Mutating an antibody against a Paenibacillus carrier domain

A tryptophan stands out from a helix of the carrier domain-containing protein from Paenibacillus, with valines and an arginine nearby. This patch, another helix and an adjoining loop form the target site for an antibody Fv. All structures and binding outcomes described here are computed, not measured.

Target sequence: MNREEIERKVTAIVAQLLGTPDVERSVRLLGPQGVLDSVTVVRLIVWLEQEFQTTFDEEDLLIESLSSVDHIVRFIEERVSLPHGADSGRNN

Starting antibody: VH: EVKLVESGGGLVKPGGSLKLSCTASGITLSDNEISWVRQIPEKRLEWVASILTDDVTYYPDSVKGRFTISRDNVRNILYLQMSSLRSEDTALYYCARLGSEDYWGQGTLVTVSS VL: DIVMTQAAFSNPVTLGTSASISCRSTKSLQLGEGYSALYWYLQKPGQSPQLLIYQFSNRFSGVPDRFSSSGSGTDFTLRISRVEAEDVGVYYCAQDLTPLWTFGGGTKLEIK

Predicted structure:
Amino acid sequence: MNREEIERKVTAIVAQLLGTPDVERSVRLLGPQGVLDSVTVVRLIVWLEQEFQTTFDEEDLLIESLSSVDHIVRFIEERVSLPHGADSGRNN
Amino acid sequence: EVKLVESGGGLVKPGGSLKLSCTASGITLSDNEISWVRQIPEKRLEWVASILTDDVTYYPDSVKGRFTISRDNVRNILYLQMSSLRSEDTALYYCARLGSEDYWGQGTLVTVSS
Amino acid sequence: DIVMTQAAFSNPVTLGTSASISCRSTKSLQLGEGYSALYWYLQKPGQSPQLLIYQFSNRFSGVPDRFSSSGSGTDFTLRISRVEAEDVGVYYCAQDLTPLWTFGGGTKLEIK
Repeated sequence: MNREEIERKVTAIVAQLLGTPDVERSVRLLGPQGVLDSVTVVRLIVWLEQEFQTTFDEEDLLIESLSSVDHIVRFIEERVSLPHGADSGRNN
Repeated sequence: EVKLVESGGGLVKPGGSLKLSCTASGITLSDNEISWVRQIPEKRLEWVASILTDDVTYYPDSVKGRFTISRDNVRNILYLQMSSLRSEDTALYYCARLGSEDYWGQGTLVTVSS
Repeated sequence: DIVMTQAAFSNPVTLGTSASISCRSTKSLQLGEGYSALYWYLQKPGQSPQLLIYQFSNRFSGVPDRFSSSGSGTDFTLRISRVEAEDVGVYYCAQDLTPLWTFGGGTKLEIK
């Protein structure tokens, strides 16, 4: 999966959860100045995990890598470019 | 007023193909998540496809690889292309806006029978 | 897969009394305190489904306050106080915790 496809999917998920088609990639989503409330943050994480067949640790949530669409895209790009084992999270 | 009207249902043989349409007015399909939901003759509801912005799509395992949701944003029409149809695909097919909104069409009947 | 389970029939109710319809999910739908990815729909005879409650506790526009939702996690109840004849139909729970929606099998509410 290339970066453009990751970006398209992340943007679509965030747009759906915010209820708007217009999502700027640099808008802060998480943290004290983030636009998402806590319920919507949980939904975002679950939808990203489903879409990209990955799991976010508590440490992932504490870092800035999930704080905007741009950061999420970079974070996912790094994860999908790494080999992963034959555990329960295997992609189809 | 939002209006969704399905069409394209009919009788088809197992293994055949059929394309459903949903004509939308009062809602811009490119700005919204839109879904297909079918109702099996025993009145069970089953979600079968959704399309989000930028044509991001989702399917349950029961139809993945056989059904394709798409839309024509210029004409504001939603489609469901069904292939490799089976008898268990026999249902009334609704297009719908699910979640915190409530828009449903009247449904179009698909019958898969030899 | 998140499976939503409902009994096919509720006990028949007398007009003006209360009814309860139960729904269970195979995975927690909880999004936060007092919030779950749970929906209730009503399908009246001969009609398309209509939304009653979204995201656990929000009544959709035009839905009377005699409809309420309770529960948490995996167990949910739709309560209908002062049942009216127009409430006859099949009630479905549904979830969108992930983008992959699932519906319960439906519970038919009957007036005795």

Numbering runs sequentially along each chain. Antibody residues are marked heavy-chain or light-chain. At the start, the light chain covers target Val39 through Gln50, while the heavy chain mainly faces target Arg8 through Pro21. Each candidate is made from the best design so far and compared with it.

The candidate with light-chain Leu31Ser and Tyr35Leu is predicted to be affinity-lowering. In CDR-L1, the original leucine rests against target Val39, Val42 and Arg43, and the tyrosine against Val39. The mutant cannot be placed reliably. Lost hydrophobic cover is a plausible cause, but neither mutation can be singled out.

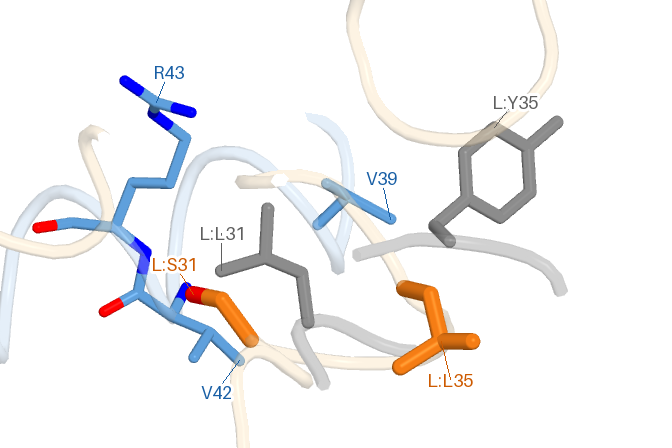
Light-chain Leu31Ser and Tyr35Leu are overlaid on the earlier pose, with old side chains gray, new ones orange, and target Val39, Val42 and Arg43 blue. Here and below, any dashes link polar atoms that lie close in one sampled model; the discussion ignores those that don't recur across predictions.

Light-chain Tyr35Phe likely makes the modelled binding neither tighter nor looser. Either ring lies against target Val39, suggesting that the hydroxyl adds little. The tyrosine stays.

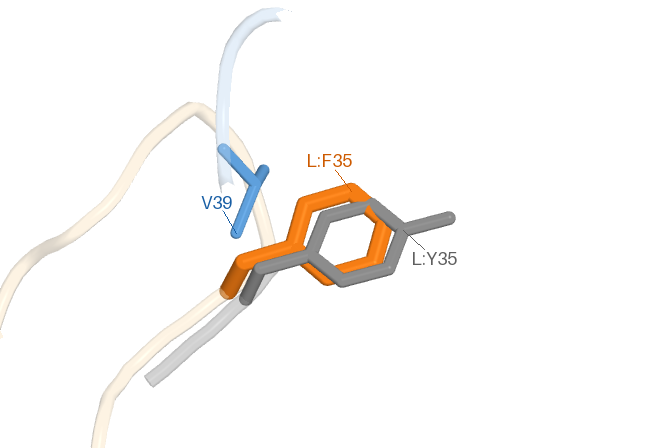
Light-chain Tyr35Phe is shown with target Val39.

Light-chain Asp96Gln appears beneficial to predicted binding. This CDR-L3 position trades a salt bridge with target Arg43 for a hydrogen bond and gains packing against target Trp47. Heavy-chain Glu33 also gains a backbone hydrogen bond with target Gln16. The longer, neutral glutamine may suit a spot that is both polar and aromatic, and it is carried forward.

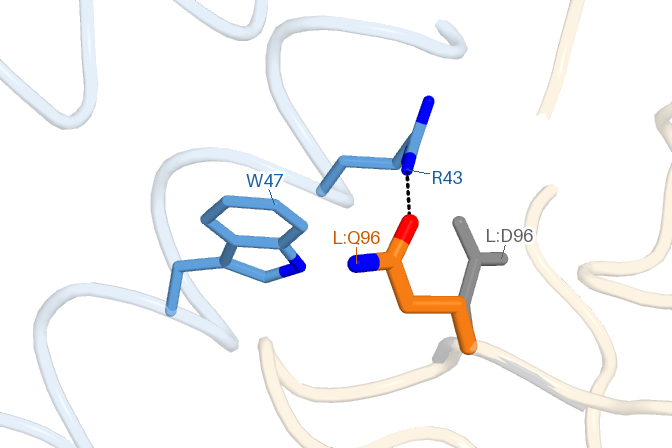
Light-chain Asp96Gln is shown with target Arg43 and Trp47.

If light-chain Gln30Phe is introduced, binding is expected to improve. Neither residue at this CDR-L1 position keeps a steady contact with the target, so the contacts do not explain the gain. The phenylalanine is kept.

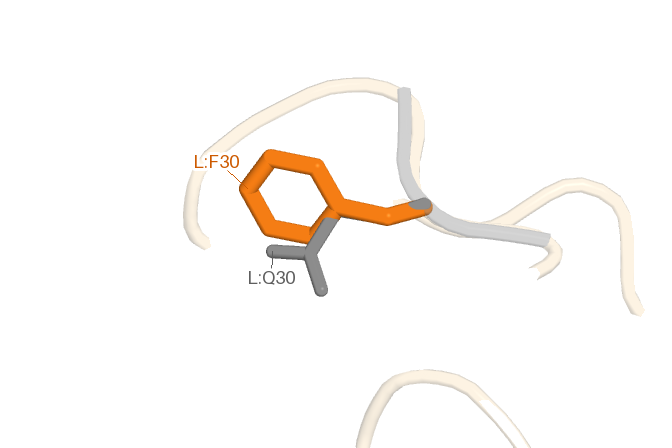
Light-chain Gln30Phe is shown with no target residue close enough to draw.

With light-chain Pro99Gly, the antibody is predicted to grip the target far worse. The CDR-L3 proline sits against target Trp47, and the glycine candidate has no dependable pose. Glycine removes the ring and frees the backbone, so it may cost both packing and loop shape. The proline remains.

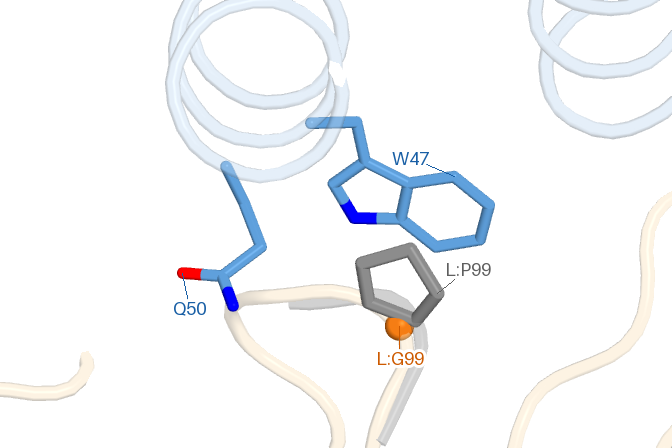
Light-chain Pro99Gly is overlaid on the earlier pose beside target Trp47 and Gln50.

Light-chain Gln96Arg is computed to be strongly affinity-lowering. Arginine still meets target Trp47, but its hydrogen bond with target Arg43 now involves the backbone, and heavy-chain Glu33 loses its backbone bond with target Gln16. New contacts from light-chain Gln55 to target Arg43 and light-chain Leu97 to target Val46 do not compensate. Repulsion between the arginines is a reasonable inference, and glutamine stays.

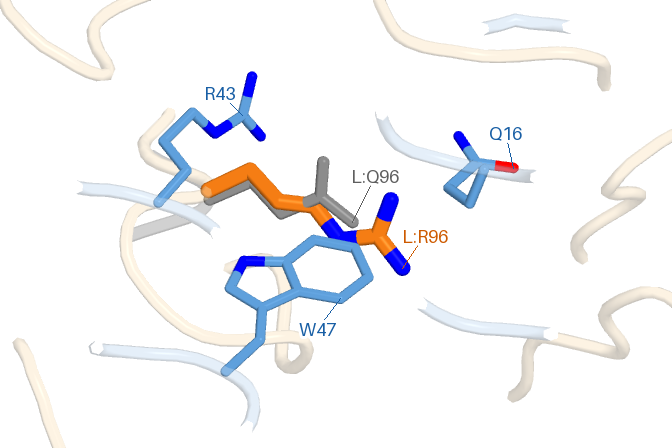
Light-chain Gln96Arg is shown with target Gln16, Arg43 and Trp47.

Heavy-chain Asp54Gly with light-chain Leu31Met likely makes the modelled binding looser. In CDR-H2, glycine keeps the backbone hydrogen bond with target Arg8 but gives up packing against it. Methionine touches target Val39 and Arg43 as leucine does, while the backbone bond between heavy-chain Glu33 and target Gln16 disappears. Either mutation could be responsible, and both are dropped.

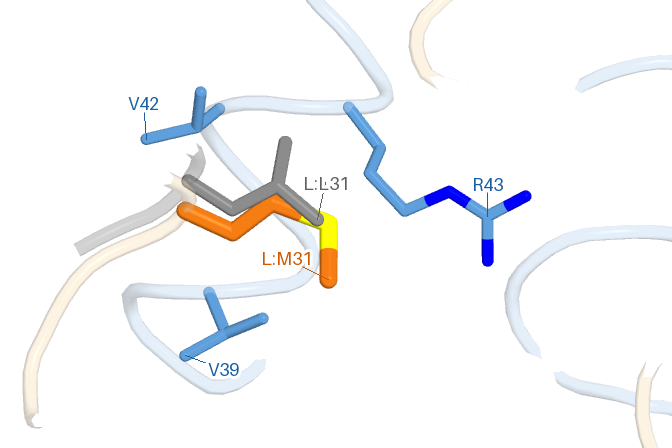
Light-chain Leu31Met is shown with target Val39, Val42 and Arg43.

Light-chain Leu31Phe appears highly detrimental to predicted binding. Leucine's contacts with target Val39 and Arg43 give way to one with Val42, although heavy-chain Glu33 gains packing against target Gln16. Both side chains are hydrophobic, so shape probably matters: a flat ring may fit this helix less well than branched leucine, which is retained.

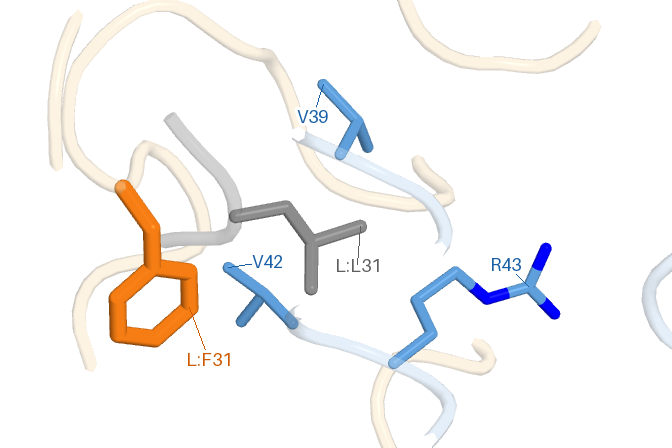
Light-chain Leu31Phe is shown with target Val39, Val42 and Arg43.

If heavy-chain Asp54Tyr is introduced, binding is expected to improve. Tyrosine preserves the backbone bond and packing with target Arg8, extends over Thr11 and Ala12, and hydrogen-bonds to the backbone of Pro21. Packing also appears between heavy-chain Glu33 and target Gln16, and between light-chain Leu97 and target Val46. The small residues of the helix seem to leave room for a ring whose polar tip can reach the loop. Tyrosine joins the best design so far.

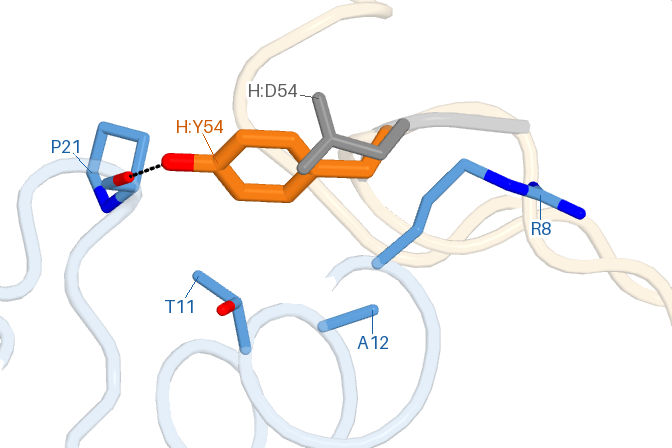
Heavy-chain Asp54Tyr is shown with target Arg8, Thr11, Ala12 and Pro21.

With heavy-chain Tyr54Gly, the antibody is predicted to grip the target worse. Only the backbone bond with target Arg8 survives at this position, and heavy-chain Thr53 loses its packing against target Pro21. This supports a role for the tyrosine side chain, which stays.

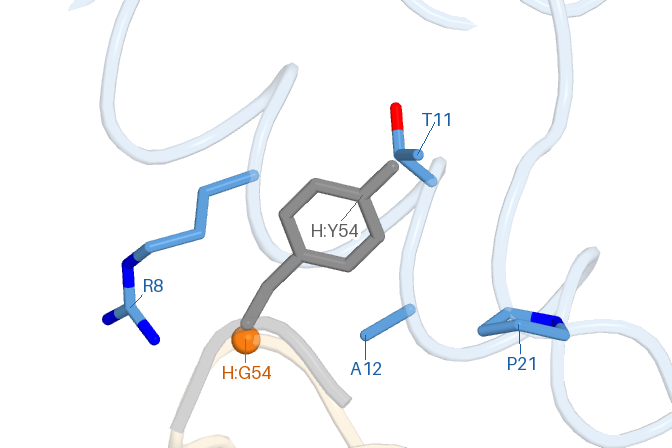
Heavy-chain Tyr54Gly is shown with target Arg8, Thr11, Ala12 and Pro21.

Heavy-chain Tyr54Thr is computed to be strongly affinity-lowering. Threonine touches only target Ala12 and lacks even the backbone bond with Arg8. Heavy-chain Asp55 also loses its bond with target Arg8, heavy-chain Asp31 its contact with target Pro21, and light-chain Gln96 its bond with target Arg43. Branching next to the backbone may disturb the loop in a way glycine does not. The candidate is set aside.

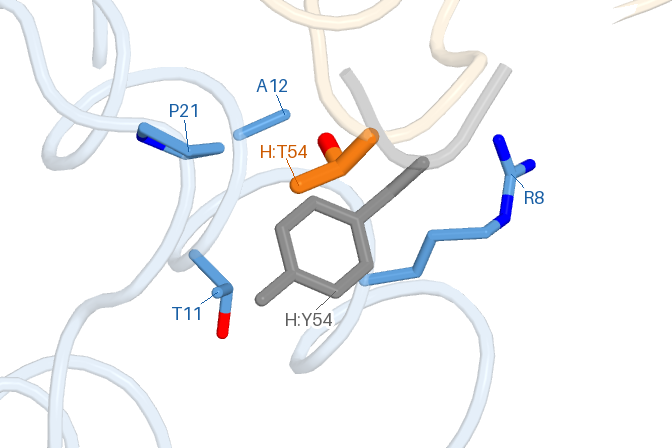
Heavy-chain Tyr54Thr is shown with target Arg8, Thr11, Ala12 and Pro21.

Heavy-chain Asp55Trp with light-chain Leu31Tyr likely makes the modelled binding far looser. In CDR-H2, tryptophan only grazes target Arg8, where aspartate makes a backbone hydrogen bond. Tyrosine keeps target Val42 and Arg43 but loses Val39, as phenylalanine does at this position. Bulk may hurt at either site, and neither mutation is kept.

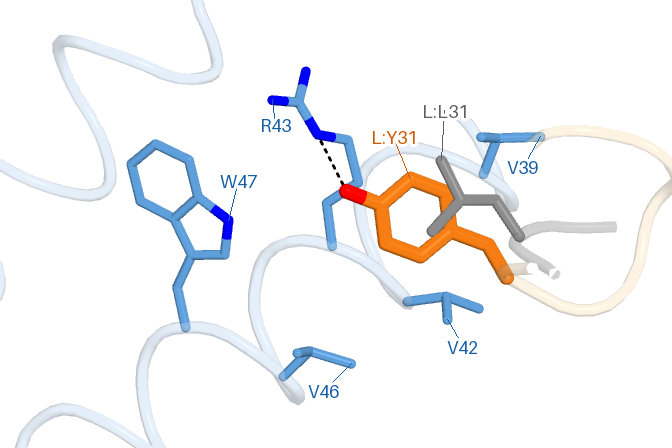
Light-chain Leu31Tyr is shown with target Val39, Val42, Arg43, Val46 and Trp47.

Heavy-chain Asp31Gly with light-chain Leu97Phe appears beneficial to predicted binding. In CDR-H1, glycine gives up most of the contact with target Pro21. In CDR-L3, phenylalanine preserves the packing against target Val46 and the backbone bond with Trp47.

Their surroundings change more. Heavy-chain Asn32 reaches target Gly19, while heavy-chain Thr53 meets target Ala12 and trades packing against Pro21 for a hydrogen bond to its backbone. Heavy-chain Glu33 loses its side-chain bond and packing with target Gln16. Glycine may let the loops resettle, or phenylalanine may fill space better. The effects cannot be separated, and both mutations are carried forward.

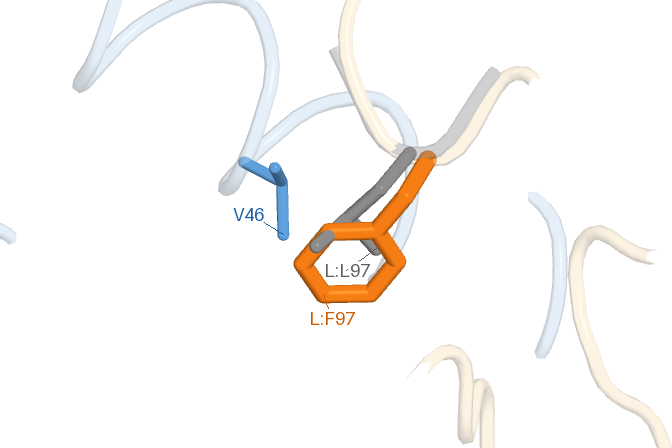
Light-chain Leu97Phe is shown with target Val46.

If heavy-chain Asn32Tyr is introduced, binding is expected to stay about the same. The CDR-H1 contact moves from target Gly19 to Thr20 and Pro21, and heavy-chain Glu33 regains its hydrogen bond and packing with target Gln16. Added contacts do not guarantee a gain, and asparagine stays.

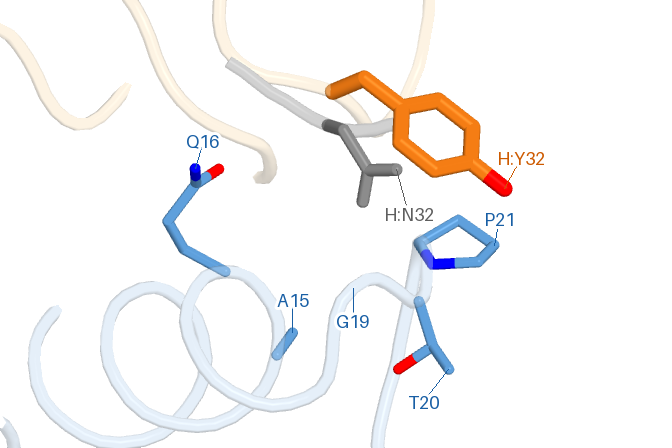
Heavy-chain Asn32Tyr is shown with target Ala15, Gln16, Gly19, Thr20 and Pro21.

With light-chain Thr98Ser, the antibody is predicted to grip the target about the same. Both CDR-L3 residues lie against target Gln50, so threonine's methyl group seems dispensable. The best design so far is unchanged.

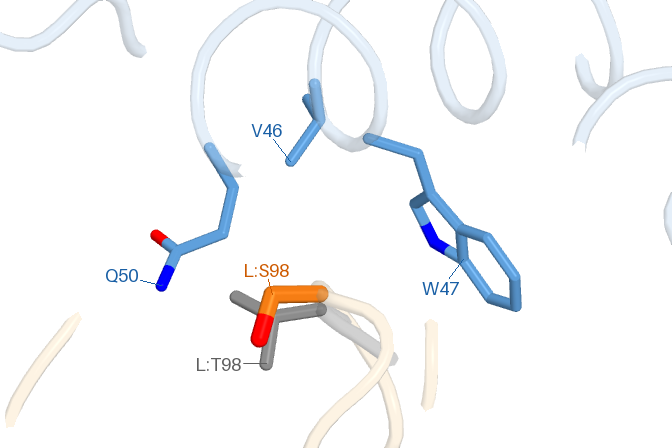
Light-chain Thr98Ser is shown with target Val46, Trp47 and Gln50.

Heavy-chain Asn32Leu is computed to be affinity-preserving. Leucine keeps target Gly19 and adds Gln16 and Thr20, while heavy-chain Tyr54 loses packing against target Asp22. This position facing the loop seems to accept quite different side chains. The mutation is not adopted.

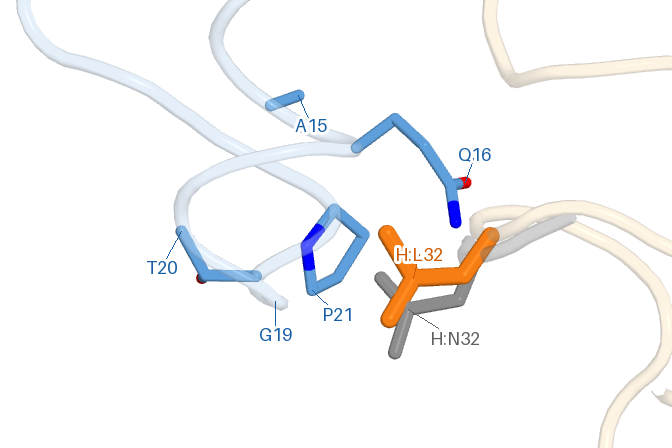
Heavy-chain Asn32Leu is shown with target Ala15, Gln16, Gly19, Thr20 and Pro21.

Heavy-chain Glu33Trp likely makes the modelled binding looser. In CDR-H1, packing replaces the backbone hydrogen bond with target Gln16. Heavy-chain Asn32 also loses target Gly19, and heavy-chain Asp55 loses its backbone bond with target Arg8. The large indole may displace the neighbouring loops, and glutamate remains.

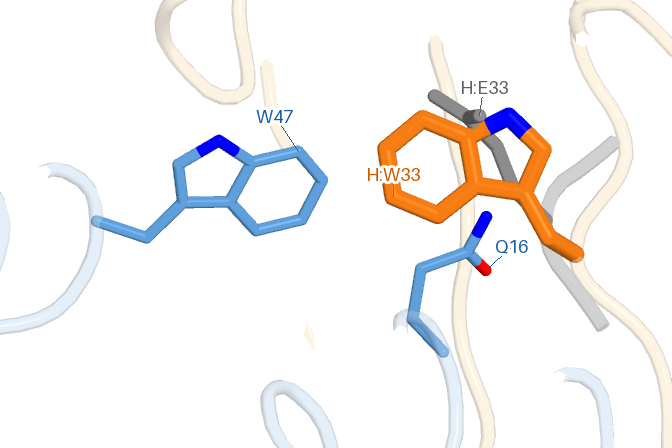
Heavy-chain Glu33Trp is shown with target Gln16 and Trp47.

The best design overall carries heavy-chain Asp31Gly and Asp54Tyr with light-chain Gln30Phe, Asp96Gln and Leu97Phe. It is predicted to bind far better than the start, and its interface is modelled with confidence.

Final antibody: VH: EVKLVESGGGLVKPGGSLKLSCTASGITLSGNEISWVRQIPEKRLEWVASILTYDVTYYPDSVKGRFTISRDNVRNILYLQMSSLRSEDTALYYCARLGSEDYWGQGTLVTVSS VL: DIVMTQAAFSNPVTLGTSASISCRSTKSLFLGEGYSALYWYLQKPGQSPQLLIYQFSNRFSGVPDRFSSSGSGTDFTLRISRVEAEDVGVYYCAQQFTPLWTFGGGTKLEIK

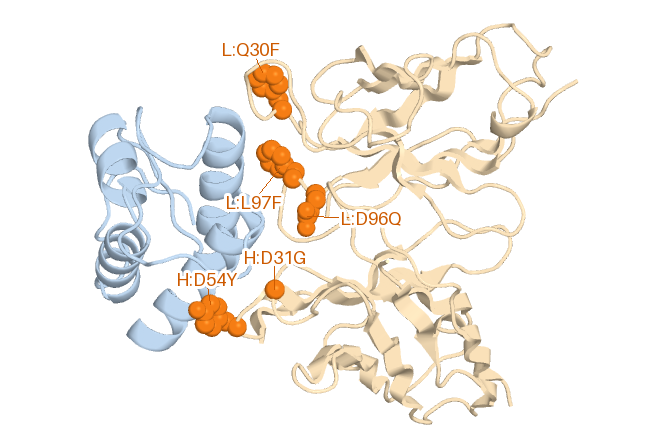
The final complex shows the target in pale blue and the antibody in pale orange, with side chains that differ from the start as orange spheres.

Around target Trp47, the predictions favor light-chain Pro99 against the indole and neutral light-chain Gln96 spanning it and Arg43. Target Val39 is best served by light-chain Leu31 and an aromatic ring at light-chain position 35. Over target Arg8, Thr11 and Ala12, they favor heavy-chain Tyr54, which in the final model also hydrogen-bonds to target Asp22. Backbone bonds from heavy-chain Asp55 to target Arg8 and heavy-chain Glu33 to target Gln16 appear worth preserving. Light-chain Phe30 helps for reasons unknown, and heavy-chain Gly31 and light-chain Phe97 are supported only as a pair.

Heavy-chain position 32 and light-chain position 98 tolerate the changes tried. The predictions argue against arginine at light-chain 96, glycine at light-chain 99, aromatic rings at light-chain 31, glycine or threonine at heavy-chain 54, and tryptophan at heavy-chain 33.